# Side-chain replacements in a nanobody against a DNA repair methyltransferase

The target was methylated-DNA--protein-cysteine methyltransferase from Alcaligenaceae.

Target sequence: MTASATPLRLRVVDTPLGPMRLQAEGGALTGAWFLDQADCPPMPPDTVASADPLLDRAALELAEYFAARRREFSLPMAPRGTPFQRRVWDALRDIPFGNLESYGALSTRCAQPAAVRAVAQAVGRNPISIFIPCHRIIGSNSALTGFGGGLHRKQALLALEGHTYVTASPDAKRVKQDSGQGTLW

Starting nanobody, numbered sequentially along the chain: QVQLQESGGGLVQPGGSLRLSCTASESISDFFFMGWYRQISGKERELVARILLDFNVEDYSDSVKGRFTITRDNTKNTVYLQMNSLKRGDTAVYYCNAFRIRGSSTENIWGQGTQVTVSS

Folding the sequences together gives this model.
Amino acid sequence: MTASATPLRLRVVDTPLGPMRLQAEGGALTGAWFLDQADCPPMPPDTVASADPLLDRAALELAEYFAARRREFSLPMAPRGTPFQRRVWDALRDIPFGNLESYGALSTRCAQPAAVRAVAQAVGRNPISIFIPCHRIIGSNSALTGFGGGLHRKQALLALEGHTYVTASPDAKRVKQDSGQGTLW
Amino acid sequence: QVQLQESGGGLVQPGGSLRLSCTASESISDFFFMGWYRQISGKERELVARILLDFNVEDYSDSVKGRFTITRDNTKNTVYLQMNSLKRGDTAVYYCNAFRIRGSSTENIWGQGTQVTVSS
Repeated sequence: MTASATPLRLRVVDTPLGPMRLQAEGGALTGAWFLDQADCPPMPPDTVASADPLLDRAALELAEYFAARRREFSLPMAPRGTPFQRRVWDALRDIPFGNLESYGALSTRCAQPAAVRAVAQAVGRNPISIFIPCHRIIGSNSALTGFGGGLHRKQALLALEGHTYVTASPDAKRVKQDSGQGTLW
Repeated sequence: QVQLQESGGGLVQPGGSLRLSCTASESISDFFFMGWYRQISGKERELVARILLDFNVEDYSDSVKGRFTITRDNTKNTVYLQMNSLKRGDTAVYYCNAFRIRGSSTENIWGQGTQVTVSS
């Protein structure tokens, strides 16, 4: 068995929150990152975009999401990671648009109620931002590690999904300067 | 410091119409979205309607689709909510909301709220 022979296919798409790299291997999406994410892989030299039905569909579904016309993604996804990481990412995919879940509740659904910190680390290493909705997990100061695109993008995504509690309520607008943790959730 | 000024609320009979206005103190051209939420007594605030300004796309909650229409006027920095075929269940405080992202920060701005009452 040789090393993987499946070629990487890439596309950079514009979004209201900045440009994103979409990445596919074989028949599945394997990556989505904002270009300024620390874990976004470097662009290969001399990459030339060609027609790719899966990346075309991914770009279309992402544009529909940002236009608030899509709440679920129908793409095959195959994120690379350990079996534990993939279990966590699979559980994230079950959180519907407009819903939130705590790290503790996610840990319980992953049958790992004592491993909340390890689950939070796996959430933060999600390689397919937005399509695997790690932004829907709340309740930790380490939320920045839980969304590699930065807290401001997590706030924007949750606001797009209809949440007011994430960024501020009318009663809580004055609280932001004390703690980001308290005003996020 | 962006401020939002709402107007147009009031008392109306079922089946009637109202038009809400929300004027921003700055240009709205670079907002991510702008629109309205409402708070029905005893419930959490919920989205009613908004414009996703980069796409010029309207996003409505299911409960108001076909009855409410949101529009904007960039020259007046204003969004409007035309509320037709009003029902008693539309009674709520309506809040204008605007959201902007700049670099690594966000601005989530709320108006003071305007009461809409649908009663015979």

All structures and binding changes described here came from computation, and none was measured.

## Step 1: L52F and F55M

Both replacements fell in the binder's CDR2, where L52 lay against target A67 and A68, and F55 against target P16, F66 and A67. The variant was predicted to bind worse than its parent, the starting design, and could not be placed reliably on the target. Extra bulk at 52 or the loss of the ring at 55 could have been responsible.

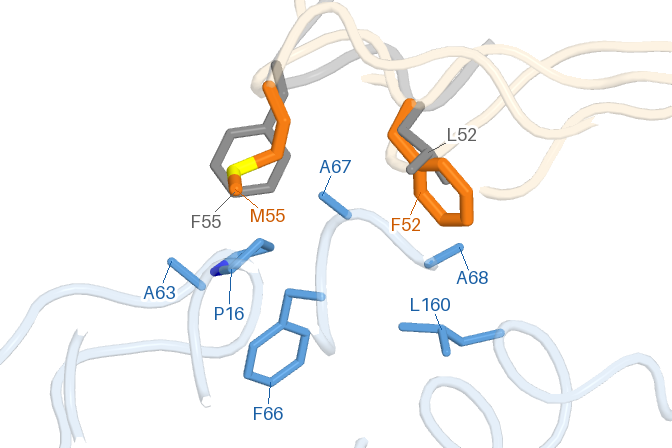
L52F and F55M near target P16, F66, A67 and A68, with old side chains gray, new ones orange and target residues blue. Only one of the repeated predictions is pictured each time, with dashes for its possible hydrogen bonds; the text counts only contacts that most of the models share.

## Step 2: I101Q and T106Y

In CDR3, I101 touched target L17, while T106 contacted target H152 and hydrogen-bonded to Q155. The predicted effect was negative, with no dependable binding geometry. Glutamine may have suited the leucine poorly, or tyrosine may have been too large to preserve threonine's hydrogen bond.

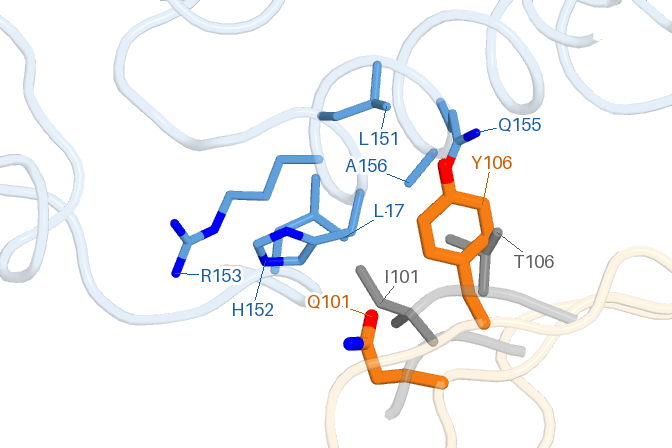
I101Q and T106Y laid onto the parent's pose, near target L17, H152 and Q155.

## Step 3: R50A

The binder's R50, in CDR2, hydrogen-bonded to the backbone of target A159 and L160 and leaned against L160. With alanine there, the nanobody was predicted to bind worse, and its placement became uncertain. A methyl group has neither the reach nor the donors for those bonds, which probably explained the loss.

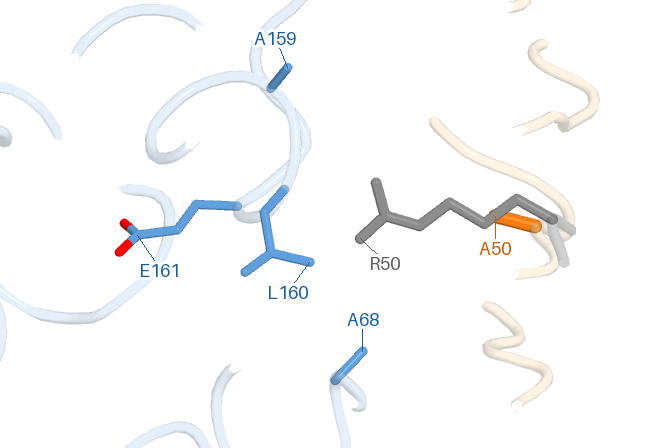
R50A laid onto the parent's pose, near target A159 and L160.

## Step 4: S104K

S104 in CDR3 only grazed target H152. Replacing it left predicted binding essentially unchanged. The longer lysine did settle against H152, but that contact apparently added little, and the parent was kept.

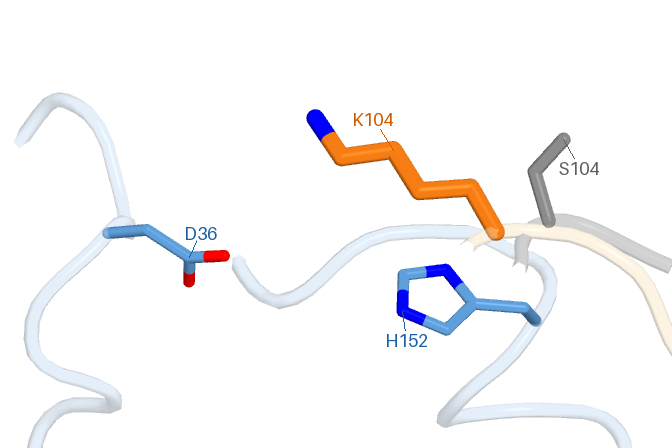
S104K beside target D36 and H152.

## Step 5: V57E and F99W

V57 in CDR2 brushed target A67 and R69, and F99 in CDR3 rested on target Q155, A156 and A159. Together the replacements had a negative predicted effect and left the complex poorly defined. Tryptophan may have been too large for that helical surface, though a cost from the new charge at 57 could not be excluded.

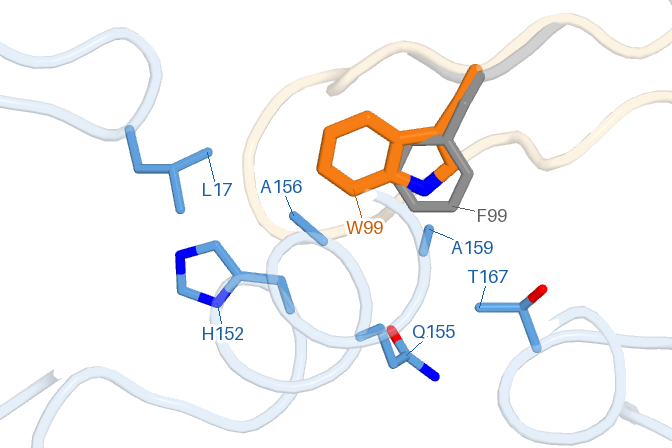
F99W laid onto the parent's pose, near target Q155, A156 and A159.

## Step 6: L52I

Here the binder's L52, lying against target A67 and A68, was exchanged for its isomer. This design was predicted to bind better and became the parent. I52 touched the same two alanines, and binder V57 gained a contact with target R69. Branching closer to the backbone may have let CDR2 sit more snugly.

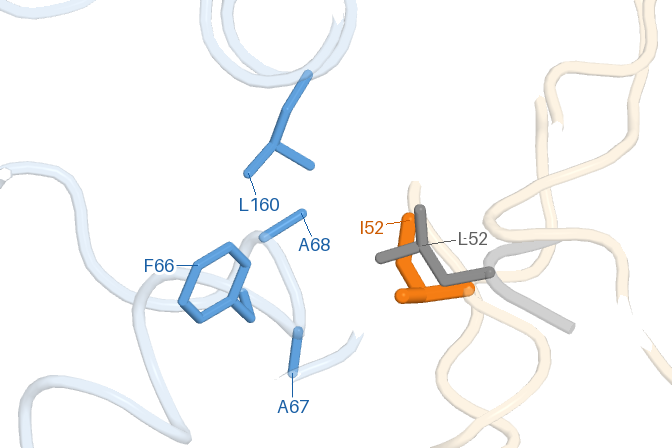
L52I beside target F66, A67, A68 and L160.

## Step 7: R50Y

In the new parent, binder R50 touched target L160 and hydrogen-bonded to its backbone. The predicted effect of tyrosine was strongly negative, and no trustworthy arrangement emerged. Since both a small residue and a large one had now fallen short, arginine's flexible reach and hydrogen bonding seemed to matter more than bulk.

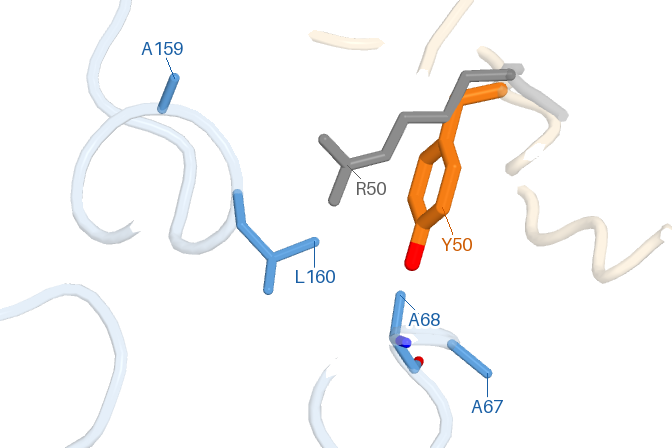
R50Y laid onto the parent's pose, near target A159 and L160.

## Step 8: F32I

The ring of F32, in CDR1, met a hydrophobic cluster formed by target P16, L17, F66 and L160. The isoleucine variant was predicted to bind much worse and could not be positioned with confidence. Hydrophobicity alone was apparently insufficient, perhaps because a shorter, branched side chain could not span the cluster.

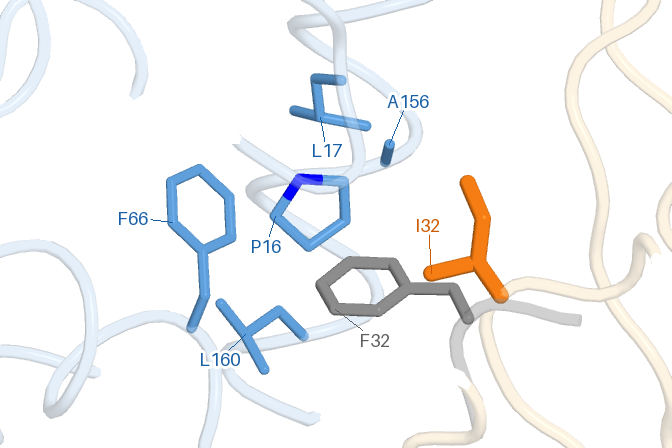
F32I among target P16, L17, F66, A156 and L160.

## Step 9: F33L

The neighboring binder residue, F33, rested on target A159. Leucine here had a negative predicted effect. It kept A159 and reached target L160, while binder F32 picked up target A156 and binder V57 lost target R69. These mixed changes did not readily explain the outcome.

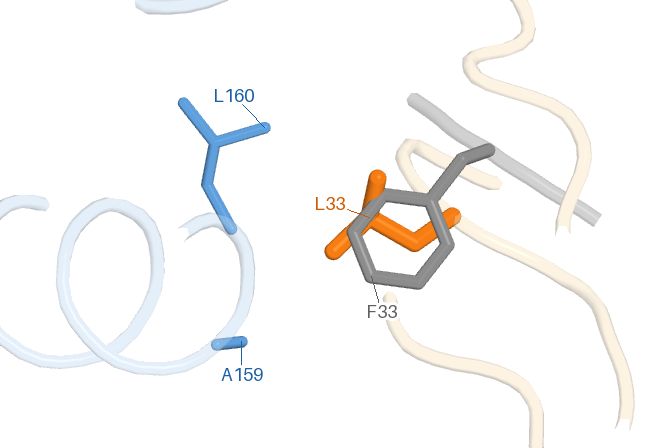
F33L beside target A159 and L160.

## Step 10: D30N and S104K

D30 in CDR1 had no persistent contact with the target, and S104 in CDR3 still only skimmed target H152. With both replaced, the nanobody was predicted to bind better, and it became the parent. N30 still made no steady contact, while K104 lay against H152 and formed a salt bridge with target D36.

That bridge, or the more positive overall charge, may have helped. However, S104K alone had been neutral in an earlier parent, and D30N was never tried alone, so neither could take the credit.

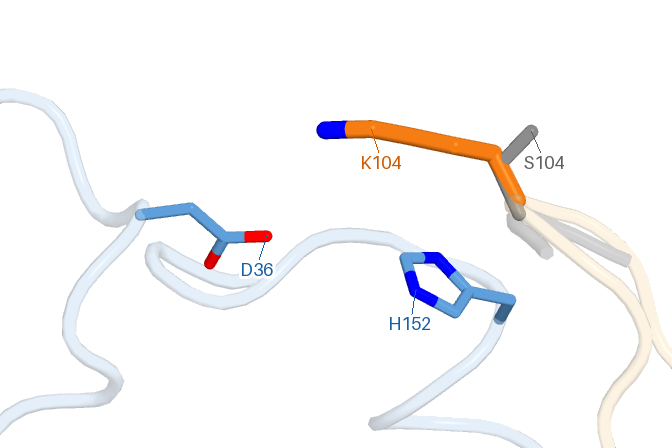
S104K with target D36 and H152.

## Step 11: I52L and F99Y

Binder I52, against target A67 and A68, reverted to leucine, and F99, against target A156 and A159, gained a hydroxyl. The pair was predicted to bind far worse, with no convincing placement. Undoing the earlier gain at 52 probably contributed, and the hydroxyl may also have fitted poorly against the alanines.

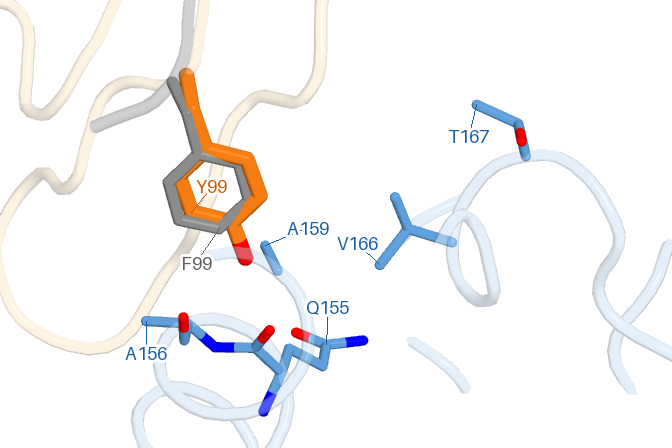
F99Y near target Q155, A156 and A159.

## Step 12: F55Y and V57S

In CDR2, F55 covered target P16, A63, F66 and A67, while V57 touched target A67 and R69. The predicted effect was strongly positive, and both replacements were carried forward. Y55 retained all four of the ring's contacts. S57 stayed against A67 and formed hydrogen bonds to its backbone and to R69.

A small hydroxyl-bearing residue plausibly suited this polar edge better than valine, which cannot form side-chain hydrogen bonds. The share contributed by each replacement remained unknown.

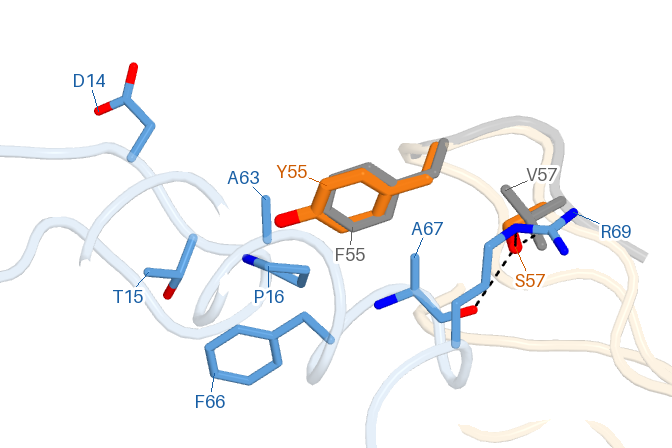
F55Y and V57S near target P16, A63, F66, A67 and R69.

## Step 13: I52F

Binder I52 still sat against target A67 and A68. With phenylalanine in its place, the design was predicted to bind worse. The ring kept A68 but traded A67 for L160, and the nanobody shifted on the target. Binder S57 now touched target R69 without hydrogen-bonding to it. The larger side chain had probably nudged CDR2 out of position.

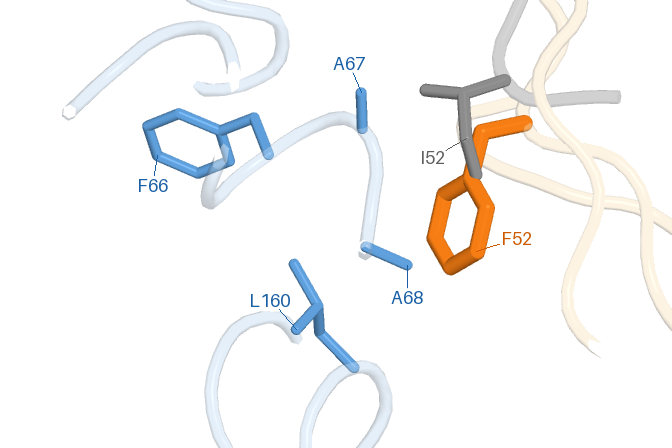
I52F beside target F66, A67, A68 and L160.

## Step 14: R50T and F99Q

Binder R50 held the backbone of target L160, and F99 covered target A156 and A159. Replacing both had a large negative predicted effect and left the binding mode unresolved. Threonine was probably too short to reach that backbone, and glutamine offered the alanines less nonpolar surface, but the two costs could not be separated.

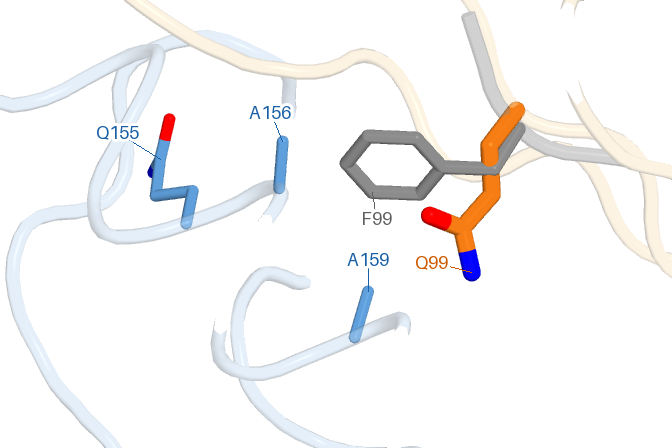
F99Q laid onto the parent's pose, near target Q155, A156 and A159.

## Step 15: F32L and R50K

Binder F32 contacted target P16, L17, F66, A156 and L160, with R50 bonded to the L160 backbone. Although both replacements were chemically conservative, the variant was predicted to bind much worse. L32 retained only P16. K50 hydrogen-bonded to the backbone of target A159 and L160 but lost arginine's close packing with L160.

The nanobody also shifted. New contacts, including a salt bridge from binder D59 to target R71, came with the loss of others, among them the hydrogen bond from binder S57 to target R69. The uncovered hydrophobic cluster was a likely cause, consistent with F32I, although lysine may have contributed.

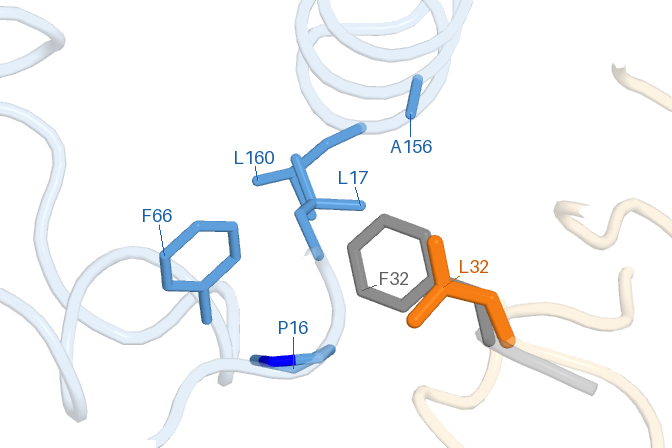
F32L among target P16, L17, F66, A156 and L160.

## Step 16: I52Y

This replacement put tyrosine where binder I52 met target A67 and A68. Its predicted effect was sharply negative, and the complex could not be modelled reliably. Phenylalanine had already seemed too large here, and the added hydroxyl may have worsened the crowding or been buried without a partner.

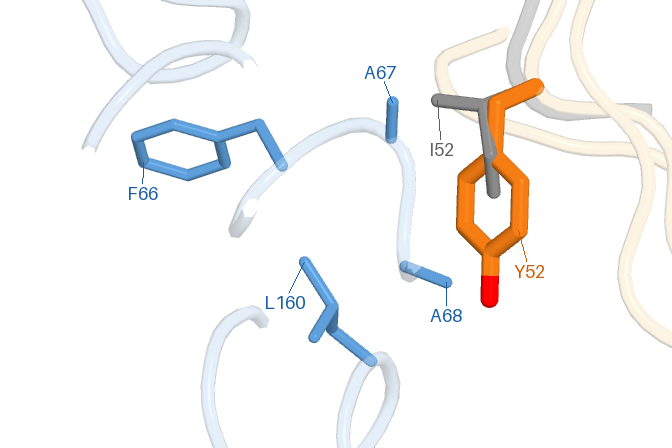
I52Y beside target F66, A67, A68 and L160.

## Step 17: I52F and Y55I

In the parent's CDR2, I52 touched target A67 and A68, and Y55 spread across target P16, A63, F66 and A67. The double variant was predicted to bind far worse. F52 again met A68 and L160, while I55 kept only A67. Binder F32 lost target L17 and F66, and binder D54 lost target P16. A new hydrogen bond from binder N108 to the target's T164 backbone evidently did not compensate.

Because I52F alone had cost less in the same parent, removing the ring at 55 probably added to the damage.

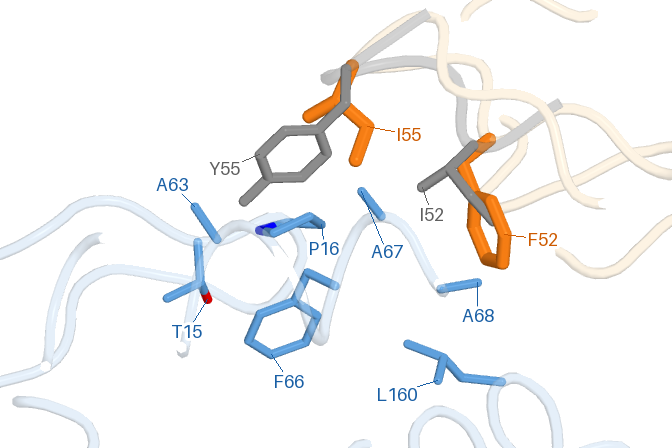
I52F and Y55I near target P16, A63, F66, A67, A68 and L160.

## What the predictions favored for this target

The best design came from step 12 and carried D30N, L52I, F55Y, V57S and S104K. It was predicted to bind far better than the starting nanobody, with a confidently modelled interface.

Final sequence: QVQLQESGGGLVQPGGSLRLSCTASESISNFFFMGWYRQISGKERELVARIILDYNSEDYSDSVKGRFTITRDNTKNTVYLQMNSLKRGDTAVYYCNAFRIRGKSTENIWGQGTQVTVSS

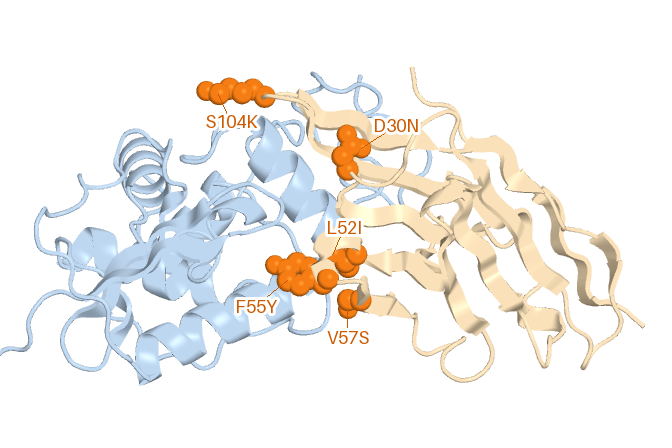
The whole final complex, with the target pale blue, the binder pale orange and side chains that differ from the start shown as orange spheres.

The predictions favored aromatic rings over the hydrophobic surface around target P16 and F66: phenylalanine at binder position 32, and tyrosine, paired with S57, at 55. Target A67 and A68 were best served by a compact isoleucine at binder 52. Binder R50 supplied a hydrogen bond to the target's L160 backbone, and S57 supplied bonds to the A67 backbone and R69.

Along the target helix containing H152 to A159, the favored design kept binder F33, F99, I101 and T106, although the last three were only ever changed in pairs of replacements. Framework Y37 and W110 touched target T164 and went untested. N30 and K104 were supported only as a combination.

The predictions argued against rings at binder 52, aliphatic residues at 32, 33 or 55, and giving up the arginine at 50. Additional contacts were not enough when the existing ring packing and hydrogen bonds were disturbed.